The starting design was an antibody Fv set against a helical face of a nucleotidyltransferase from Synechococcales.

Target sequence: MELEELGLIQAFEFTHELSWLLIRDFLVDQGVAGISGSRDAVREAVVRQLLPQGDETVWMAMIRSRNLTSHPYNPAVAREIADLIVHRYGLAFQQLSGVMLERASSR

Starting design: VH: EVKLEESGGGLVQPGGSMKLSCAASGFEFKYRAMDWVRQSPEKGLEWVAEIWNFGDVVAIHYAESVKGRFTVSRDDSKSSVYLQMNSLRAEDTGIYYCSGGFLEYWGQGTLVTVSA VL: QVVLTQSPGIMSASPGEKVTITCSASSSVNKMYWFQQKPGTSPKLWIYSTSNLASGVPARFRGSGSGTSYSLTISRMEAEDAATYYCQQYSNNAYTFGGGTKLEIK

In silico complex, binder last:
């Protein structure tokens, strides 16, 4: 497994954790209480327009990818997660960042 | 070496149906996105559909021009992706490419001709 | 729904000339991809993520740009570079392609 793939996966893990905290804070601000599951949080964020409807599946895939990176490594799975980060997850993070910046600017 | 081989193209009447197949080898098929892209002189390259799986998560998307008429599917045990095309129109005529890995790998294409 | 407009549609270049092909997007995109296609063959990934050359692509090729304006540059035209080049982007769960630029050798 290449060092670049490991670094990318570590950056993904960190960025995903920050995104989850932002999503949770948003939902709390909207008066949503008792979010206990990641899937429910993603669906609620889509309903409340923090996440685009088209991104629900990508965010669900991220949750599964994050769970897989928590276990003993498998080089083939790690390579596929790295490829998904490059082609899909990065775009989803950028979209969330854009929404959050717009919300900050409107205050 | 990655290889993608399309099959199932041919001549079909408007309103008819056809199923394309794509056999893949040389990579870990289970987690790879697979796409269909078509090419015609009139429209150039036109993305048609994508299917990708990651565990129990499945994402399927279609171009607006084919939504409701075409169905993409895959069989990971056979390393194959399929495109079921129904209610075919003259504007669906073209070379259909199977592509994998977010358009990184391409087959040689199979010709679909929709003509009376 | 991002529309990619390539310019020029057709061009000729002599061996050794610098070639620039442009791709304009109707709205901002994050990354641009380029494909090379020769007659009778399938498209080949040529440049990925705006500026990275695909495996086997000669170093004379370069990709650049951001936002709505992207380009493919060949520092010195070679006969083997004659082909049609397509730009491509991904957004809103869909791919779109430019109309292509046919590059001919003089």
């Amino acid at each position: 497994m290449e060092l670049e793939e490991l670094g990318l996966i570590q950056a993904f893990e960190f960025t995903h954790e920050l995104s989850w905290l932002l999503i949770r804070d948003f939902l709390v601000d909207q008066g949503v209480a008792g979010i206990s599951g990641s899937r429910d949080a993603v669906r609620e964020a889509v309903v409340r327009q923090l996440l685009p409807q088209g991104d629900e599946t990508v965010w669900m895939a991220m949750i599964r990818s994050r769970n897989l990176t928590s276990h003993p490594y498998n080089p083939a799975v790690a390579r596929e997660i790295a490829d998904l980060i490059v082609h899909r997850y990065g775009l989803a993070f950028q979209q969330l960042s854009g929404v959050m910046l717009e919300r900050a600017s409107s205050r | 070496e990655v290889k993608l081989e399309e099959s199932g193209g041919g001549l079909v009447q408007p309103g008819g149906s056809m199923k394309l197949s794509c056999a893949a080898s040389g990579f870990e098929f289970k987690y790879r996105a697979m796409d269909w892209v078509r090419q015609s002189p009139e429209k150039g390259l036109e993305w048609v559909a994508e299917i990708w799986n990651f565990g129990d998560v499945v994402a399927i998307h279609y171009a607006e021009s084919v939504k409701g008429r075409f169905t993409v599917s895959r069989d990971d045990s056979k390393s194959s992706v399929y495109l079921q095309m129904n209610s075919l129109r003259a504007e669906d005529t073209g070379i259909y490419y199977c592509s994998g890995g977010f358009l990184e790998y391409w087959g040689q294409g199979t010709l679909v001709t929709v003509s009376a | 729904q991002v529309v990619l407009t390539q310019s020029p549609g057709i061009m000729s270049a002599s061996p050794g000339e610098k070639v620039t092909i442009t791709c304009s997007a109707s709205s901002s995109v994050n990354k641009m991809y380029w494909f090379q296609q020769k007659p009778g063959t399938s498209p080949k990934l040529w440049i990925y993520s705006t500026s990275n050359l695909a495996s086997g692509v000669p170093a004379r090729f370069r990709g650049s740009g951001s936002g709505t304006s992207y380009s493919l540059t060949i520092s010195r035209m070679e006969a083997e570079d004659a082909a049609t080049y397509y730009c491509q982007q991904y957004s809103n769960n869909a791919y779109t392609f430019g109309g292509g630029t046919k590059l001919e050798i003089k």

With each chain numbered sequentially, VH Trp52, Phe54 and Phe102 gathered around target Leu84, while VH Glu50, VL Tyr90 and VL Tyr95 held target Arg88. All structures and binding effects described here were predicted computationally, not measured in a laboratory.

## Round 1: VH 54 and VL 95

VH phenylalanine 54 was changed to asparagine, and VL tyrosine 95 to phenylalanine. The former had touched target Arg64, Ser65, Leu68, Ile81 and Leu84; the latter had hydrogen-bonded to target Arg88. The pair was predicted to be damaging. No reliable pose emerged, possibly through lost packing, the missing hydroxyl, or both.

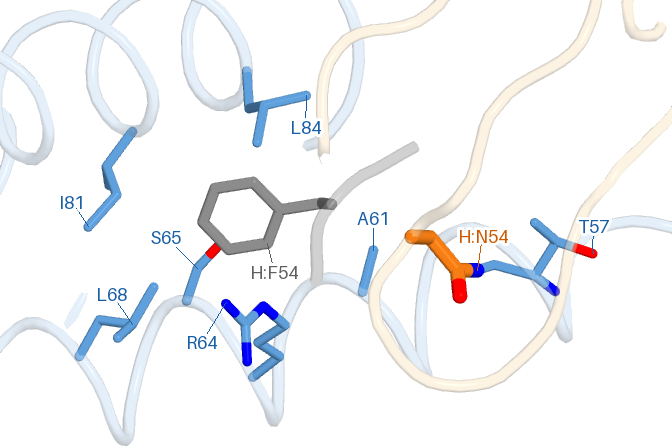
VH phenylalanine 54 (gray) to asparagine (orange), with target residues including Arg64, Leu68 and Leu84 (blue). Only one of the repeated predictions is pictured each time, with dashes for its possible hydrogen bonds; the description keeps to bonds found in a majority of the models.

## Round 2: VH 102

VH phenylalanine 102, which lay against target Asp83, Leu84, His87 and Arg88, was changed to threonine. This was predicted to be severely damaging. The binder's placement became uncertain, perhaps because threonine could not span the surface the ring had covered.

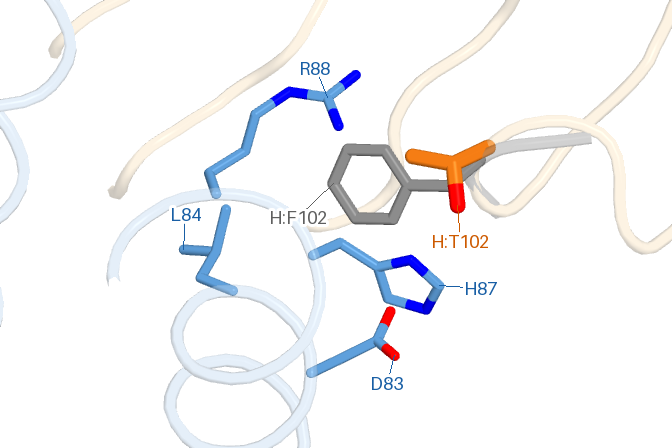
VH phenylalanine 102 to threonine, overlaid on the earlier pose, with target Asp83, Leu84, His87 and Arg88.

## Round 3: VH 32

VH arginine 32, salt-bridged to target Glu80 and Asp83, was changed to asparagine. A strongly damaging effect was predicted, with no dependable pose. A short, neutral amide probably could not satisfy this acidic patch.

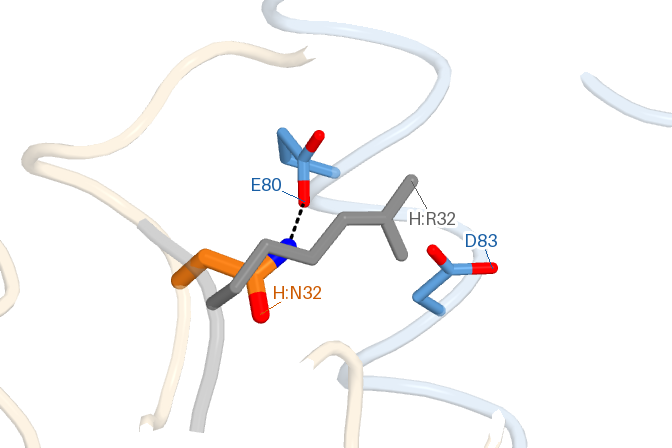
VH arginine 32 to asparagine, with target Glu80 and Asp83.

## Round 4: VH 56 and 102

This round changed VH aspartate 56 to asparagine and VH phenylalanine 102 to tyrosine. The aspartate had paired with target Arg39 and Arg64, and the ring had covered the patch around target His87. Together they were predicted to be highly damaging, leaving the complex unresolved. Either the lost charge or a crowded hydroxyl could have been responsible.

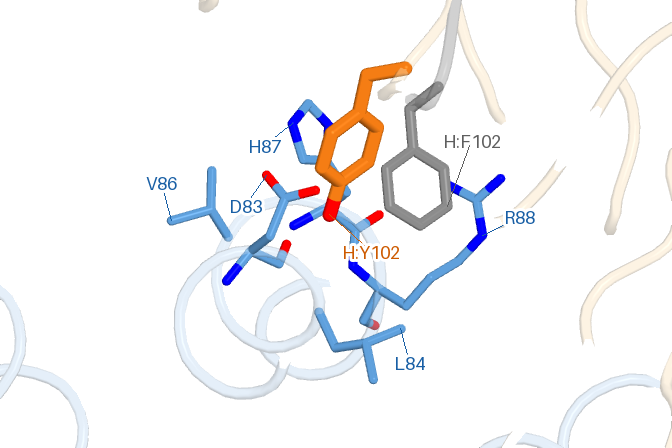
VH phenylalanine 102 to tyrosine, overlaid on the earlier pose, near target Asp83, Leu84, His87 and Arg88.

## Round 5: VH 28 and 102

VH glutamate 28, resting on target Ala76, was changed to phenylalanine, and VH phenylalanine 102, beside target Asp83 and Leu84, to aspartate. The combination was predicted to be severely damaging and gave no trustworthy pose. Repulsion from target Asp83 was plausible, although neither change was isolated.

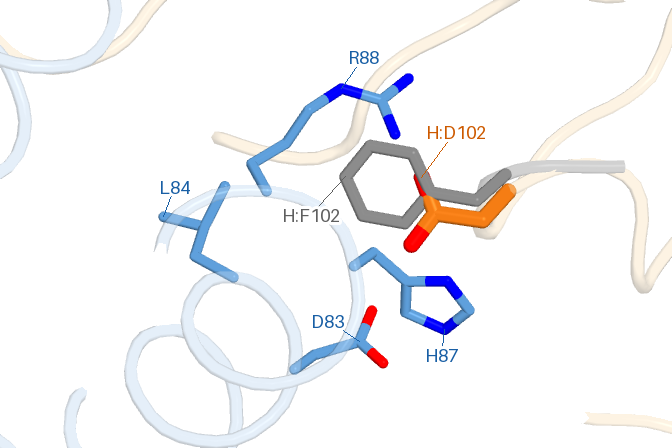
VH phenylalanine 102 to aspartate, overlaid on the earlier pose, with target Asp83, Leu84, His87 and Arg88.

## Round 6: VL 95

VL tyrosine 95, hydrogen-bonded to target Arg88, was changed to leucine. The prediction was strongly damaging, and the new contacts were uncertain. Leucine lacks both hydroxyl and ring, which may have helped position that arginine.

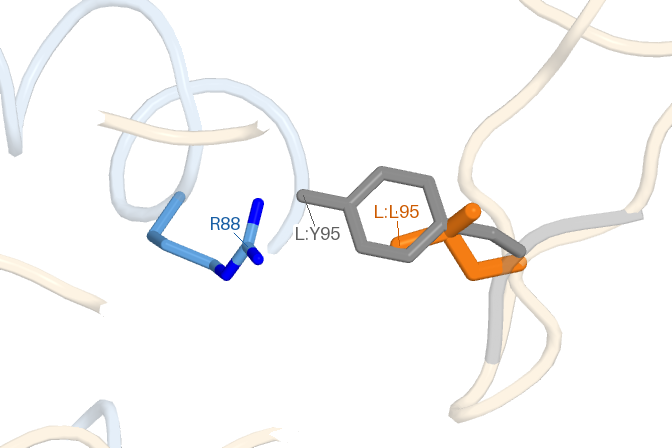
VL tyrosine 95 to leucine, overlaid on the earlier pose, with target Arg88.

## Round 7: VH 31 and 56

VH tyrosine 31, lying on target Glu80, was changed to glutamate, and VH aspartate 56, the partner of target Arg39 and Arg64, to phenylalanine. These changes were predicted to be very damaging. No pose was convincing, but an acid facing target Glu80 and the loss of salt bridges were both possible causes.

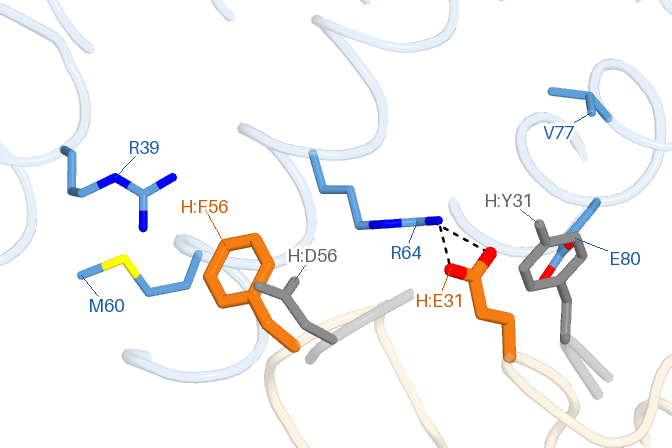
VH tyrosine 31 to glutamate and aspartate 56 to phenylalanine, near target Arg39, Arg64 and Glu80.

## Round 8: VL 90

VL tyrosine 90 was changed to glycine. It had rested against target Arg88 and Leu91 and hydrogen-bonded to the arginine. Removing the side chain was predicted to be severely damaging. The binder could not be placed reliably, perhaps because a cavity remained.

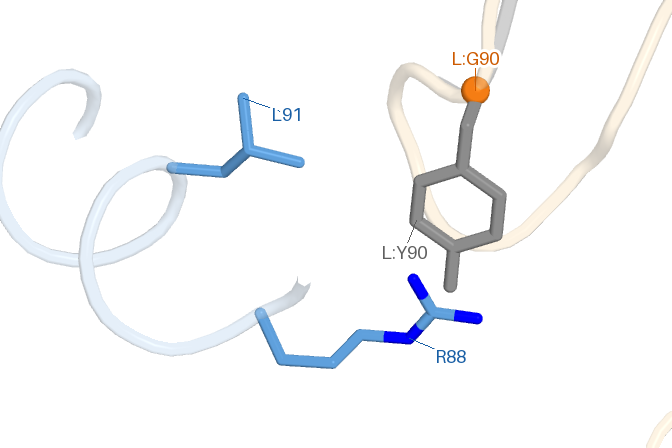
VL tyrosine 90 to glycine, overlaid on the earlier pose, with target Arg88 and Leu91.

## Round 9: VH 54 and 58

VH phenylalanine 54, lodged among target Arg64, Leu68 and Leu84, was changed to glutamine, and VH valine 58, which grazed target Thr57, to threonine. The pair was predicted to be highly damaging. Without a clear pose, lost packing could not be distinguished from a disturbed loop.

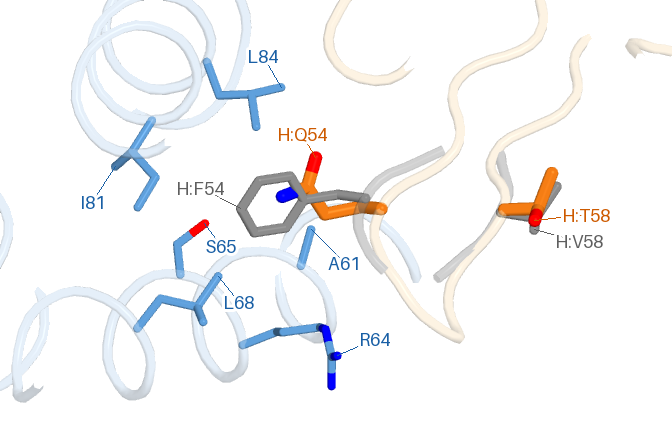
VH phenylalanine 54 to glutamine and valine 58 to threonine, overlaid on the earlier pose, near target Arg64, Leu68 and Leu84.

## Round 10: VH 102

Changing VH phenylalanine 102 to asparagine replaced the ring on target Asp83, Leu84, His87 and Arg88. The predicted effect was strongly damaging, with no settled pose. As with threonine, a small polar group seemed a poor substitute for broad nonpolar contact.

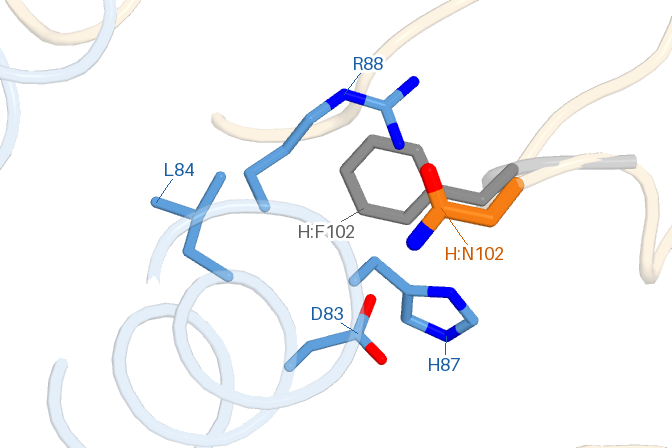
VH phenylalanine 102 to asparagine, overlaid on the earlier pose, with target Asp83, Leu84, His87 and Arg88.

## Round 11: VL 33

VL tyrosine 33, which only brushed target His87, was changed to arginine. This was predicted to be damaging, so the starting design remained the best design so far. The pose was uncertain, and the faint original contact did not explain the result.

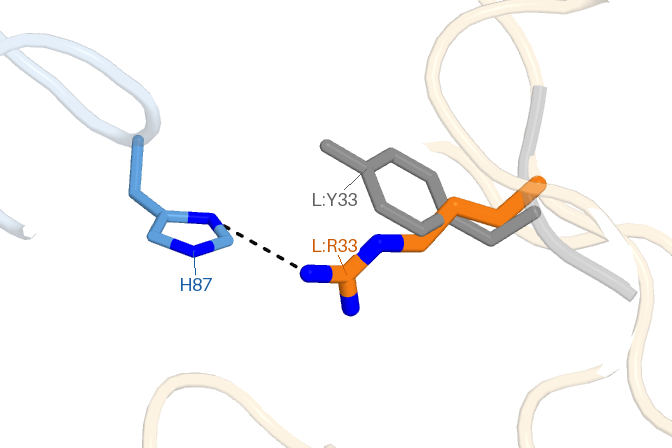
VL tyrosine 33 to arginine, with target His87.

## Round 12: VH 101

VH glycine 101, which had no consistent target contact, was changed to arginine. The change was predicted to be advantageous and was carried forward. The arginine formed a salt bridge with target Asp83, and VL Tyr33 settled against target His87. The gain probably came from adding positive charge at the acidic patch without sacrificing an existing side chain.

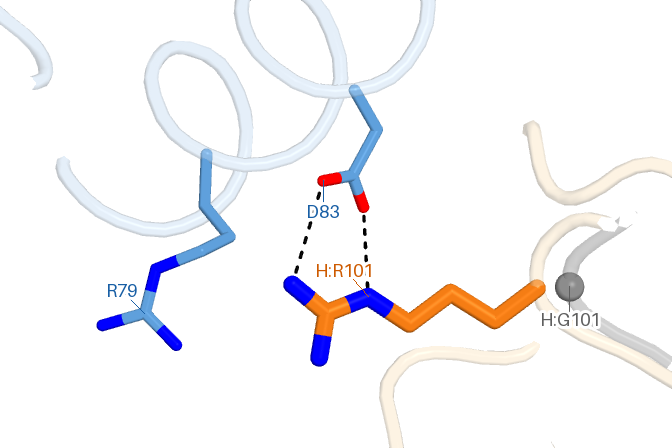
VH glycine 101 to arginine, with target Arg79 and Asp83.

## Round 13: VH 31 and 54

VH tyrosine 31 was changed to threonine, and VH phenylalanine 54 to glutamine. In the best design so far, the tyrosine had skimmed target Arg64 and Glu80, while the phenylalanine had contacted target Ala61, Arg64, Ser65 and Leu84. Predicted to be advantageous together, both were kept.

VH Thr31 packed against target Glu80, and VH Gln54 retained the ring's contacts while hydrogen-bonding to target Ser65. The bridge from VH Asp56 to target Arg64 reappeared, although VH Ala59 left target Thr57. The new polar contacts may have helped, but glutamine had also featured in round 9, so the outcome apparently depended on the accompanying changes.

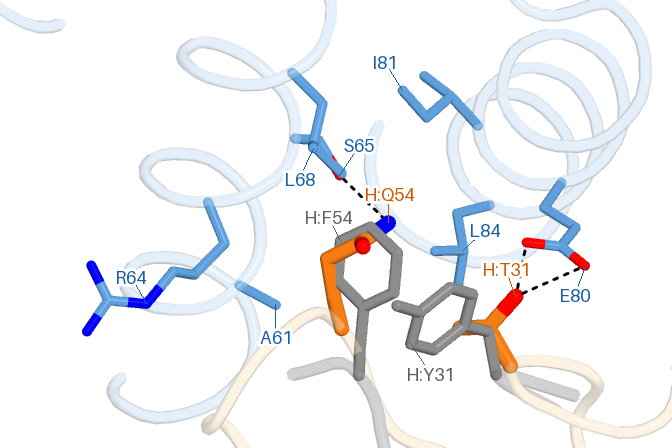
VH tyrosine 31 to threonine and phenylalanine 54 to glutamine, near target Arg64, Ser65, Glu80 and Leu84.

## Round 14: VH 32 and 54

VH arginine 32, bridged to target Asp83 but close to target Arg79, was changed to tyrosine. VH glutamine 54, bonded to target Ser65, was changed to lysine. The result was predicted to be severely damaging and yielded no credible pose. Losing the bridge, or placing lysine near target Arg64, could have accounted for it.

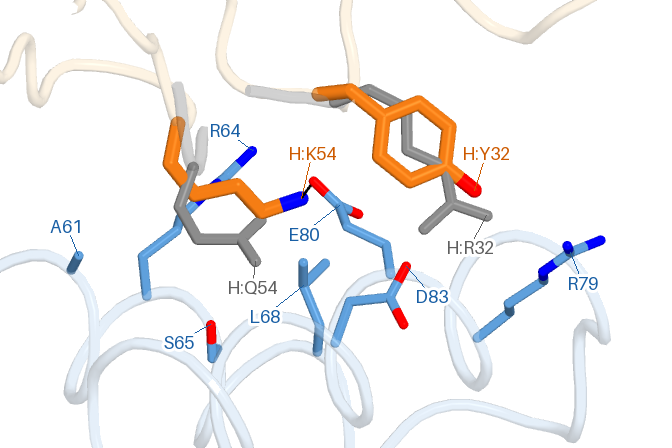
VH arginine 32 to tyrosine and glutamine 54 to lysine, near target Arg64, Ser65, Arg79 and Asp83.

## Round 15: VH 58

VH valine 58, in marginal contact with target Thr57, was changed to phenylalanine. A very damaging effect was predicted. The ring itself scarcely reached that threonine, which VH Trp52 now touched. However, VH Gln54 lost its bond to target Ser65 and its packing against target Leu84, and VH Asp56 lost its bridge to target Arg64. The added bulk probably displaced the loop.

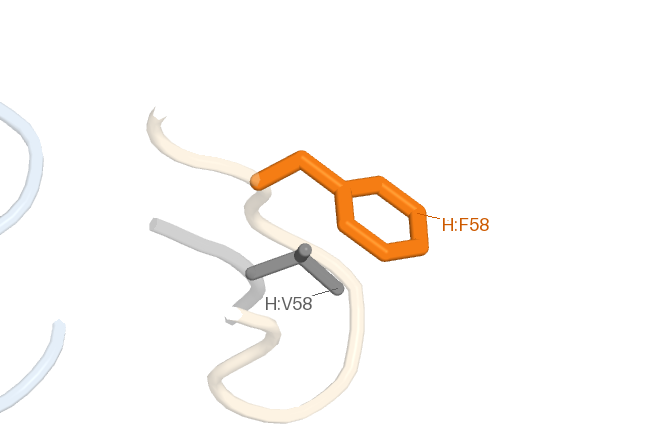
VH valine 58 to phenylalanine, with no target residue close enough to draw.

## Round 16: VH 53 and 54

VH asparagine 53, without a stable target contact, was changed to lysine, and VH glutamine 54, touching target Ala61, Arg64, Ser65 and Leu84, to isoleucine. The pair was predicted to be advantageous and was retained.

VH Ile54 exchanged contact with target Ser65 for target Leu68, VH Lys53 lightly touched target Glu80 and Leu84, and VH Phe102 regained packing against target Leu84. Nonpolar contact with the leucines or positive charge near the acidic patch may have contributed; their effects were not separated.

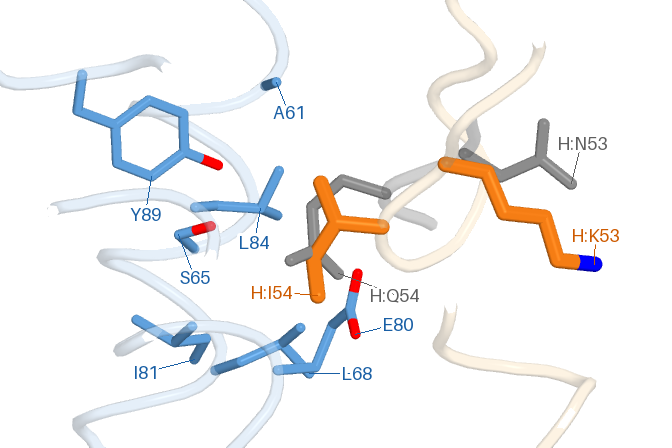
VH asparagine 53 to lysine and glutamine 54 to isoleucine, near target Ala61, Leu68, Glu80 and Leu84.

## The final design and the target's preferences

The best design overall came from round 16: VH: EVKLEESGGGLVQPGGSMKLSCAASGFEFKTRAMDWVRQSPEKGLEWVAEIWKIGDVVAIHYAESVKGRFTVSRDDSKSSVYLQMNSLRAEDTGIYYCSGRFLEYWGQGTLVTVSA VL: QVVLTQSPGIMSASPGEKVTITCSASSSVNKMYWFQQKPGTSPKLWIYSTSNLASGVPARFRGSGSGTSYSLTISRMEAEDAATYYCQQYSNNAYTFGGGTKLEIK

It carried VH Thr31, Lys53, Ile54 and Arg101, a set predicted to be highly advantageous over the start, with a confidently modelled interface.

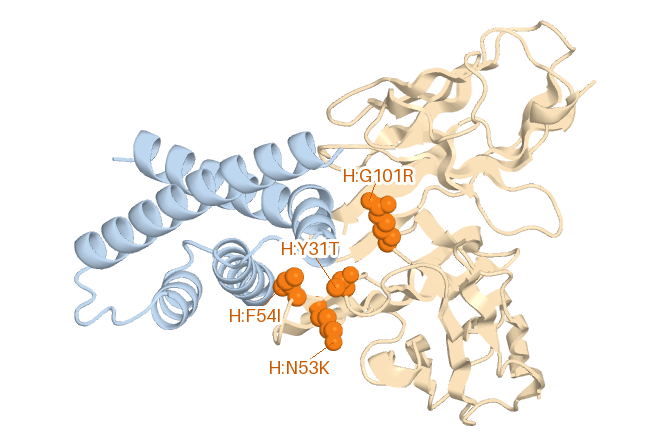
The final complex, with the target pale blue, the binder pale orange and the changed side chains as orange spheres.

The predictions favored arginines at VH 32 and 101 for the acidic patch of target Glu80 and Asp83, and phenylalanine at VH 102 beside target Leu84 and His87. They favored keeping VL Tyr90 and Tyr95 around target Arg88, which VH Glu50 and Trp52 also contacted, though neither was varied. VH 54 accommodated phenylalanine, glutamine or isoleucine, depending on context, suggesting a need for an uncharged side chain large enough to pack, with VH Asp56 nearby to pair with target Arg64. The predictions argued against small polar residues at VH 102, loss of charge at VH 32, arginine at VL 33 and a bulky ring at VH 58.